Q: The target is the ribosome assembly RNA-binding protein YhbY from Marinimicrobia bacterium: MNLTSKQRKFLKSKAHHLKPKVLIGKNNISEGVISSIDDSLNTNELIKVRFHEGKVTEDRKKMLADSLKCQVVGCIGKILILFRQNQDKDKQKIKI

The starting nanobody, numbered sequentially along its chain, is: EVQLVESGGGLVQAGGSLRLSCVASGIGFPFRHAAWYRQPPGNERDWVATIFGPTIFAADSVKGRFTVSRDNAKNTLYLQMNSLEPEDTATYYCWDILFNIWGQGTLVTVSS

Structure prediction before any mutation:
Amino acid sequence: MNLTSKQRKFLKSKAHHLKPKVLIGKNNISEGVISSIDDSLNTNELIKVRFHEGKVTEDRKKMLADSLKCQVVGCIGKILILFRQNQDKDKQKIKI
Amino acid sequence: EVQLVESGGGLVQAGGSLRLSCVASGIGFPFRHAAWYRQPPGNERDWVATIFGPTIFAADSVKGRFTVSRDNAKNTLYLQMNSLEPEDTATYYCWDILFNIWGQGTLVTVSS
């Protein structure tokens, strides 16, 4: 799933007022954190994830996108905006 | 010195199998969080699979054919590749995510 520039701008706009759903602590991304992100994407489709410290590198963004089959909408400082539309059309909350 | 070294690549006929190994030296408890990536000739590096503790994620293209495992006693990460297809031809790289260290790669060529 690849987002167009228009879709990306739309999703950034919808994400503007969101508070981070998942906080990633100083000990890096763990199995528990991955499970929390997966659950949050299933529930909300569009979420913010905040890293407590450390850089959000391109490798780390790619690894999250690949592993969770989600899209990186944007990154502002230590906040990553993730999107994964529900595959069940009846459960989809965000139309792109 | 911290180092990851892949091995086990080579030429194999379509339908065949290979097991790749990635041996770590110079770090304690490698491969807690690790991944395999591959780079087909003339293309970008593609994700193959990730292991986080006991949990494994795999690309749809290799699901059911490739298996990731590790042997903590040997500091080794494995990629078992079955039912190989010509499209699996690539240089395969291991990555220790926690320590952010990549291996140098091992070439796998699958002939039709």
């Amino acid at each position: 799933m690849n987002l167009t520039s228009k879709q990306r701008k739309f999703l950034k706009s919808k994400a503007h007022h969101l508070k981070p759903k998942v906080l990633i602590g100083k000990n890096n991304i763990s199995e528990g954190v991955i499970s929390s992100i997966d659950d949050s994407l299933n529930t909300n489709e569009l979420i913010k994830v905040r890293f407590h410290e450390g850089k959000v590198t391109e490798d780390r963004k790619k690894m999250l996108a690949d592993s969770l089959k989600c899209q990186v909408v944007g990154c502002i400082g230590k906040i990553l905006i993730l999107f994964r539309q529900n595959q069940d059309k009846d459960k989809q909350k965000i139309k792109i | 010195e911290v180092q990851l070294v892949e091995s086990g690549g080579g030429l194999v006929q379509a339908g065949g199998s290979l097991r790749l190994s990635c041996v770590a030296s110079g770090i304690g408890f490698p491969f807690r969080h690790a991944a395999w990536y591959r780079q087909p000739p003339g293309n970008e590096r593609d994700w193959v699979a990730t292991i986080f503790g006991p949990t494994i994620f795999a690309a749809d293209s290799v699901k059911g054919r490739f298996t990731v495992s590790r042997d903590n006693a040997k500091n080794t990460l494995y990629l078992q590749m079955n039912s190989l297809e010509p499209e699996d031809t690539a240089t395969y790289y291991c990555w220790d995510i926690l320590f952010n260290i990549w291996g140098q790669g091992t070439l796998v060529t699958v002939s039709s």

A: All structures and binding effects here are computed rather than measured, and reflect how a structure predictor judges the interface.

Q: What does Phe57Arg do in the nanobody's CDR2?

A: Predicted binding is weaker, so the starting design remains the parent. Phe57 rests against target Ile34 and Ser67, and a charged side chain may cover that patch poorly. The mutant cannot be placed reliably, so its contacts are unknown.

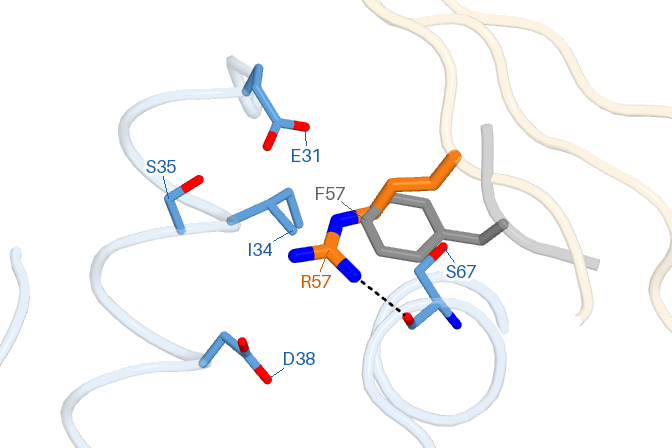
Phe57Arg near target Ile34, Asp38 and Ser67, with the old side chain gray, the new one orange and target residues blue. Dashes in these pictures mark polar contacts in a single prediction; the discussion ignores those that don't recur across predictions.

Q: What about Phe57Leu and Ala58Lys, with Trp95Glu and Ile97Val in CDR3?

A: The modelled interface deteriorates, and the pose is uncertain. In the parent, Trp95 and Ile97 both lie against target Met63, and Trp95 also meets Asp59. Less nonpolar surface and an acid near that aspartate could both hurt.

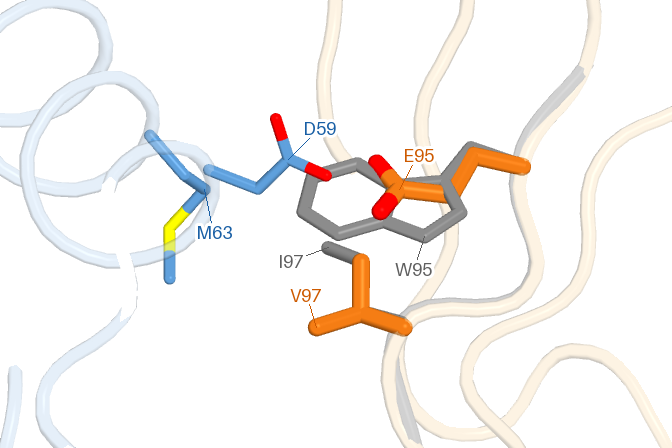
Ile97Val and Trp95Glu, overlaid on the parent's pose, beside target Asp59 and Met63.

Q: And Thr50Leu, Pro54Ile, Thr55Ser and Leu98Met?

A: The set is predicted to be harmful. The parent's Thr50 hydrogen-bonds to target Ser67, which a leucine side chain cannot do, while Pro54 and Thr55 engage target Glu31. Without a dependable pose, the cause stays open.

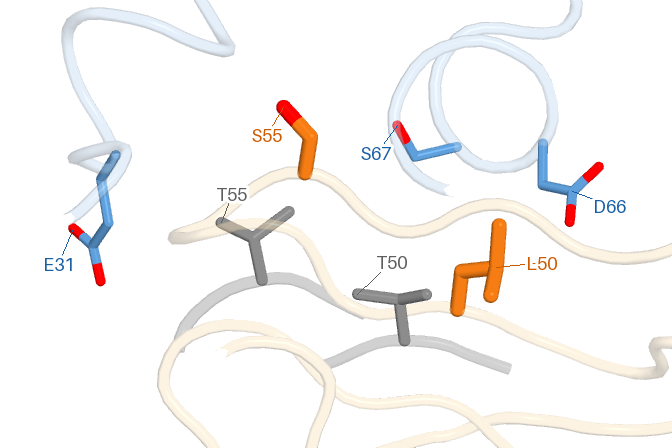
Thr50Leu and Thr55Ser with target Glu31, Asp66 and Ser67.

Q: How does Gly53Asp fare with Leu98Ile?

A: Predicted affinity decreases, and no clear binding mode emerges. Gly53 only grazes target Glu31, as Leu98 does target Asn28. An aspartate might repel that glutamate or strain CDR2.

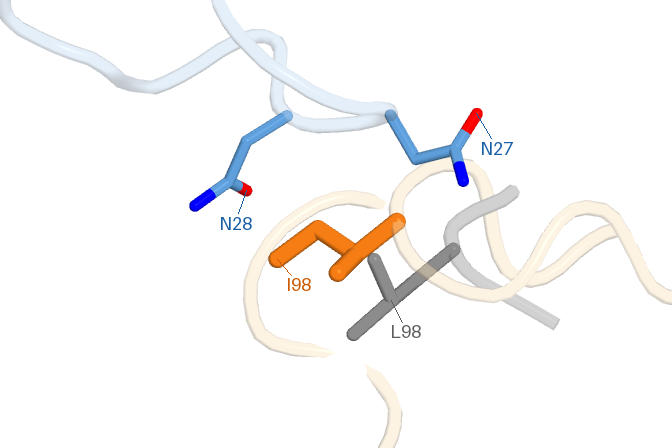
Leu98Ile near target Asn27 and Asn28.

Q: What comes of Phe52Val and Leu98His?

A: This mutant has weaker predicted binding and an unresolved pose. Phe52 sits among the target's hydrophobic Ile29, Ile34 and Met63. Valine may be too short to fill that space, though the histidine could also matter.

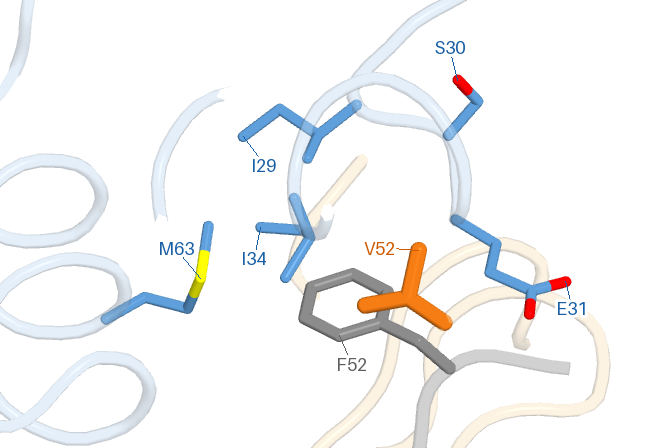
Phe52Val beside target Ile29, Ile34 and Met63.

Q: And Phe57Thr with Ala58Thr?

A: The modelled interface deteriorates, again without a trustworthy placement. Ala58 only brushes target Lys69, so losing Phe57's cover over target Ile34 seems the likelier cause.

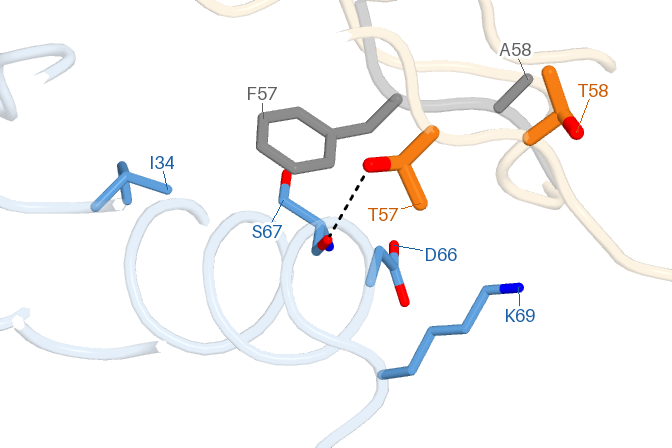
Phe57Thr and Ala58Thr near target Ile34, Ser67 and Lys69.

Q: What does Ile97Trp do?

A: Predicted affinity increases greatly, and this mutant becomes the parent. Isoleucine reaches only target Met63. Tryptophan also contacts target Ile29, Phe51, Arg60 and Leu64, with a backbone hydrogen bond to Arg60. Its broad ring probably fills a largely hydrophobic pocket that isoleucine leaves open. The binder's Thr50 and Phe52 gain contacts too.

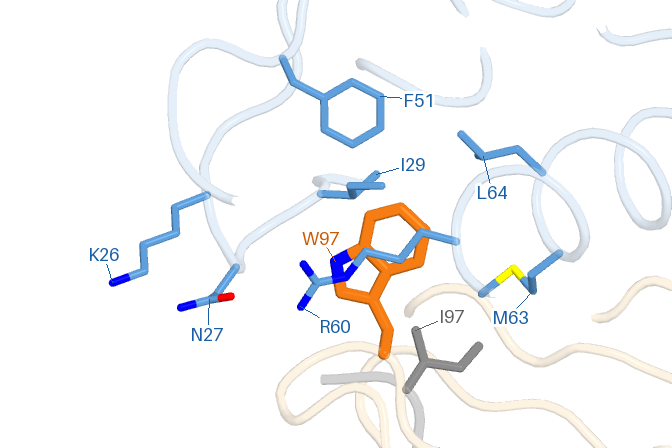
Ile97Trp among target Ile29, Phe51, Arg60, Met63 and Leu64.

Q: What about Pro54Ser and Asn100Glu?

A: The modelled interface improves, and both carry forward. Where proline simply leans on target Glu31, Ser54 hydrogen-bonds to it through backbone and side chain. Glu100 keeps asparagine's hydrogen bond to target Thr57 and adds a salt bridge to target Arg60. Either could contribute, as could a new backbone bond from binder Ala58 to target Lys69.

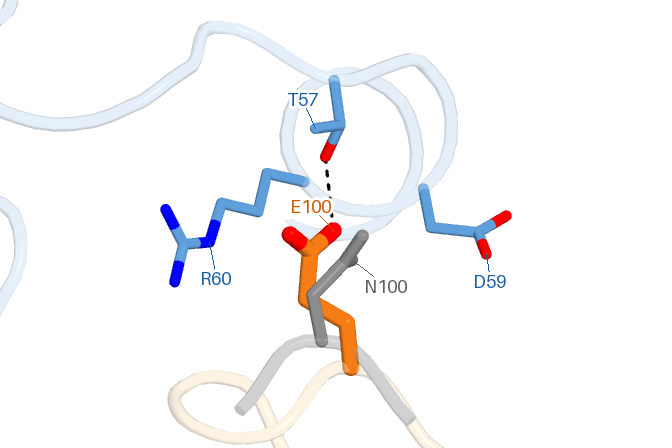
Asn100Glu with target Thr57, Asp59 and Arg60.

Q: And Thr50Phe with Phe57Met?

A: Predicted binding is much weaker, so the parent stays. Phe50 touches target Met63, Asp66 and Ser67 but loses threonine's hydrogen bond to Ser67. Met57 keeps target Ser67 while giving up Ile34 and Leu68. The binder's Trp47 and Ala58 also lose target Lys69, suggesting that this whole edge seats less well.

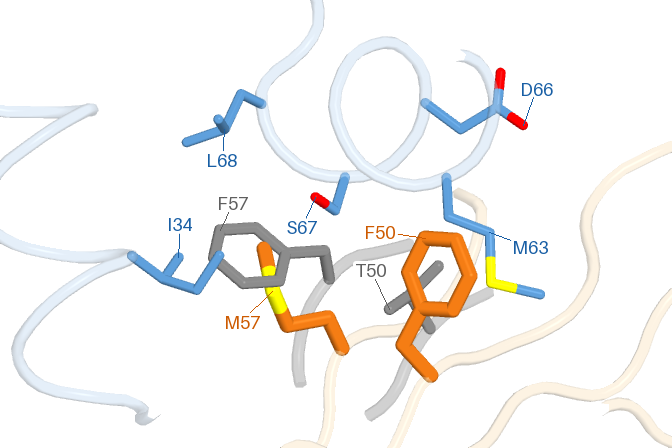
Thr50Phe and Phe57Met near target Ile34, Met63, Ser67 and Leu68.

Q: How do Phe52Ile, Thr55Trp, Phe57Arg and Leu98Arg work together?

A: The combination is predicted to be helpful and becomes the parent. Trp55 takes over target Ile34, Ser67 and Leu68 from Phe57, while Arg57 forms a salt bridge with target Asp38. That handover may explain why arginine is accepted here but not alone. Ile52 retains target Ile29, Ile34 and Met63, though not Leu64 or Ser67, and Arg98 keeps a backbone bond to target Arg60. No one mutation can take the credit.

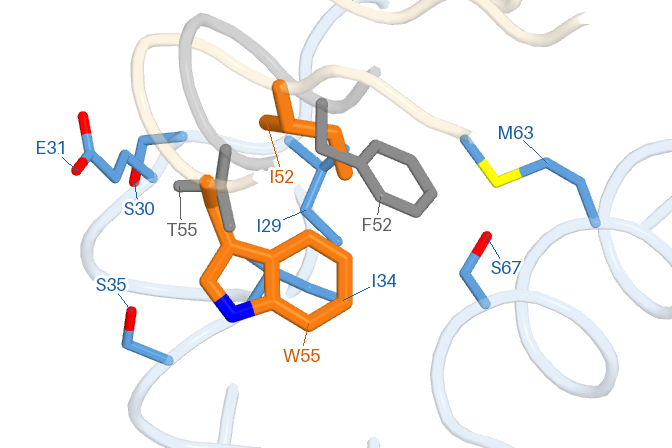
Phe52Ile and Thr55Trp with target Ile29, Ile34, Met63 and Ser67.

Q: What about Arg32Thr in CDR1, with Ser54Leu?

A: Predicted affinity is about the same, and the parent is kept. Arg32 only skims target Asn28, and threonine makes no lasting contact. Leu54 preserves the backbone bond to target Glu31, so serine's hydroxyl appears dispensable.

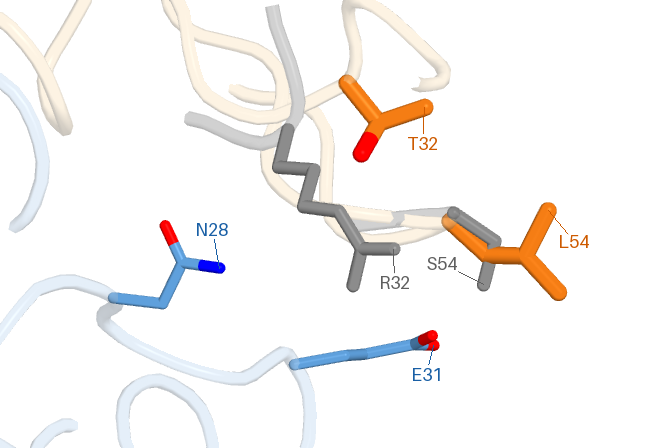
Ser54Leu and Arg32Thr near target Asn28 and Glu31.

Q: And Thr50Asn with Trp55Tyr?

A: The modelled interface deteriorates sharply, and the pose is in doubt. Asparagine may not reproduce Thr50's fit against target Met63 and Ser67, and tyrosine may cover target Ile34 and Leu68 less fully than tryptophan. Their effects cannot be separated.

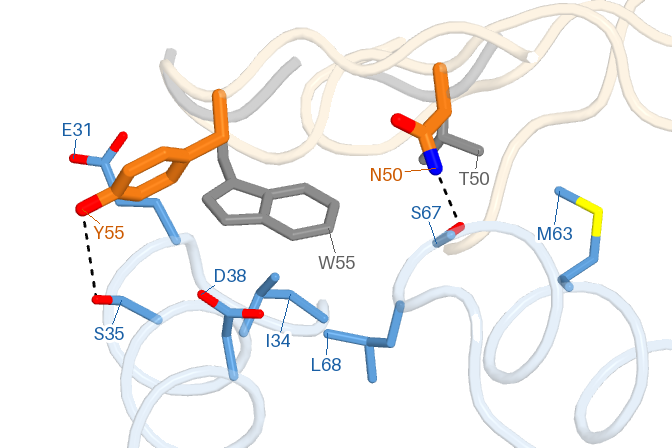
Trp55Tyr and Thr50Asn near target Ile34, Met63, Ser67 and Leu68.

Q: What do Ala58Gln and Glu100Ala do?

A: They are predicted to be harmless but bring no gain, so neither is kept. Gln58 retains the backbone bond to target Lys69. Ala100 loses the hydrogen bond to target Thr57 and the salt bridge to target Arg60. Those may matter little, or be offset by new contacts from the binder's Ile52 and Trp97.

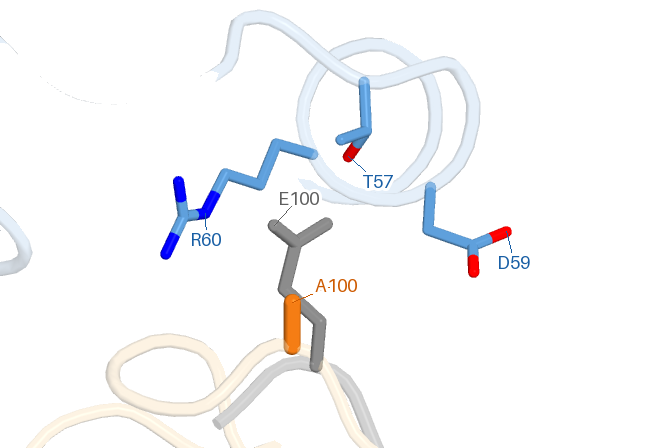
Glu100Ala beside target Thr57, Asp59 and Arg60.

Q: And Arg32Leu with Trp95Phe?

A: Predicted binding hardly changes, and the parent stands. Leu32 has no stable contact with the target. Phe95 loses target Arg60 but still lies against Asp59 and Met63, so a smaller aromatic ring seems sufficient.

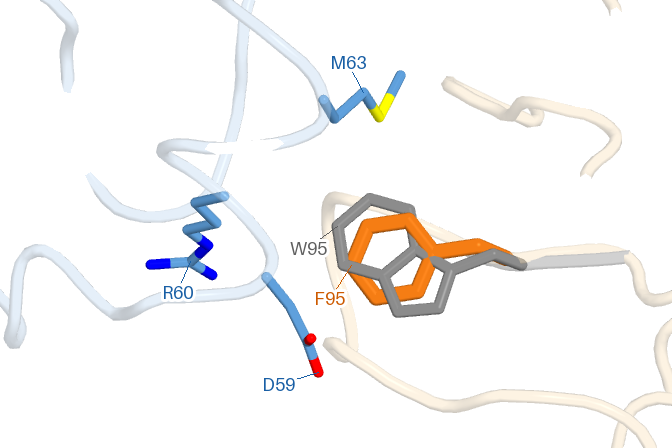
Trp95Phe with target Asp59, Arg60 and Met63.

Q: What happens with His33Ser and Ala58Tyr?

A: Predicted affinity increases, making this the parent. In CDR1, Ser33 keeps histidine's hydrogen bond to the backbone of target Ile29 and replaces simple contact with target Asn28 by a hydrogen bond. Tyr58 makes the same backbone bond to target Lys69 as alanine. A small polar residue may suit this target loop better, though serine's effect is not isolated.

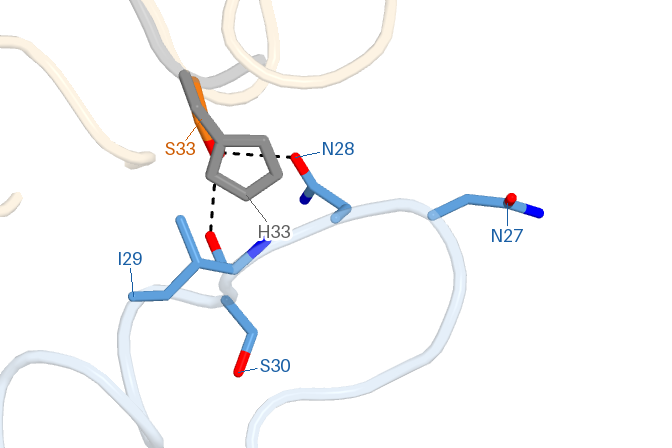
His33Ser beside target Asn27, Asn28, Ile29 and Ser30.

Q: And Arg98Ile with Glu100Ile?

A: The modelled interface is essentially unchanged, so neither carries forward. Arg98 has only glancing contacts, whereas Ile98 rests on target Asn28. Ile100 trades glutamate's polar bonds for nonpolar contact with target Lys55, Thr57 and Arg60, again suggesting that the salt bridge is optional.

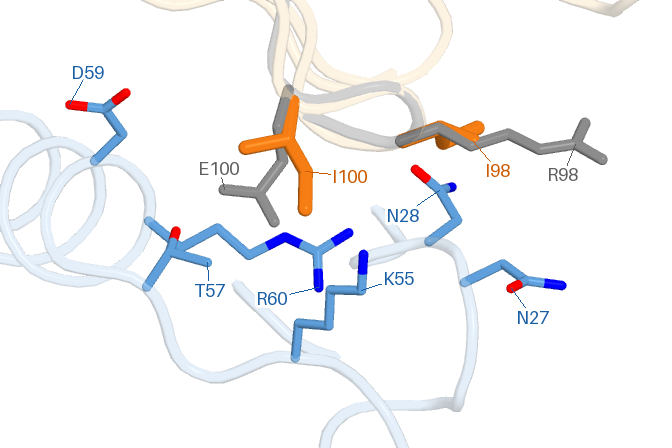
Glu100Ile and Arg98Ile near target Asn28, Lys55, Thr57 and Arg60.

Q: Which design is best overall?

A: The parent that adds His33Ser and Ala58Tyr, with a confidently modelled interface and much stronger predicted binding than the start. It also carries Phe52Ile, Pro54Ser, Thr55Trp, Phe57Arg, Ile97Trp, Leu98Arg and Asn100Glu.

Its sequence is: EVQLVESGGGLVQAGGSLRLSCVASGIGFPFRSAAWYRQPPGNERDWVATIIGSWIRYADSVKGRFTVSRDNAKNTLYLQMNSLEPEDTATYYCWDWRFEIWGQGTLVTVSS

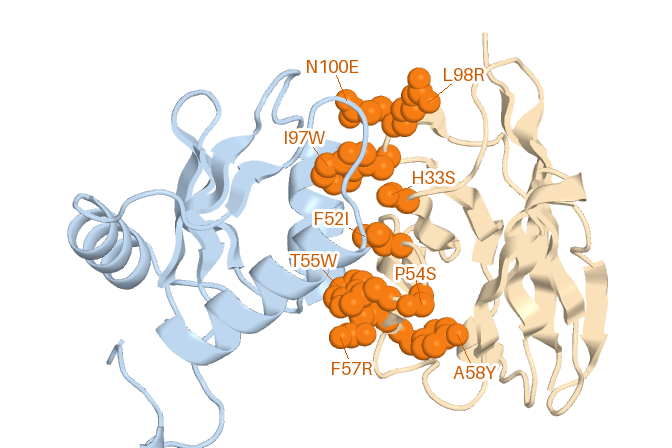
The final complex, with the target pale blue, the binder pale orange and side chains that differ from the start as orange spheres.

Q: What does this target want from a binder?

A: The predictions chiefly favor covering the hydrophobic surface around two target helices. The clearest gain is tryptophan at binder position 97, reaching target Ile29, Phe51, Met63 and Leu64. Beside it, they favor a sizeable hydrophobe at 52 and an aromatic at 95. Target Ile34 and Leu68 suit a large ring, either binder Phe57 or Trp55, and with Trp55 present, Arg57 can pair with target Asp38.

Around that core, the favored design hydrogen-bonds binder Thr50 to target Ser67 and binder Ser33 to target Asn28 and Ile29. Its framework Tyr37, Trp47, Asp60 and Trp102 also make contacts, but are never varied. Binder positions 32, 54, 58, 98 and 100 appear tolerant.

The predictions argue against uncovering target Ile34, and less firmly against acids at binder positions 53 or 95. Replacing Thr50 also looks risky: every such mutant has weaker predicted binding, although each carries other mutations too.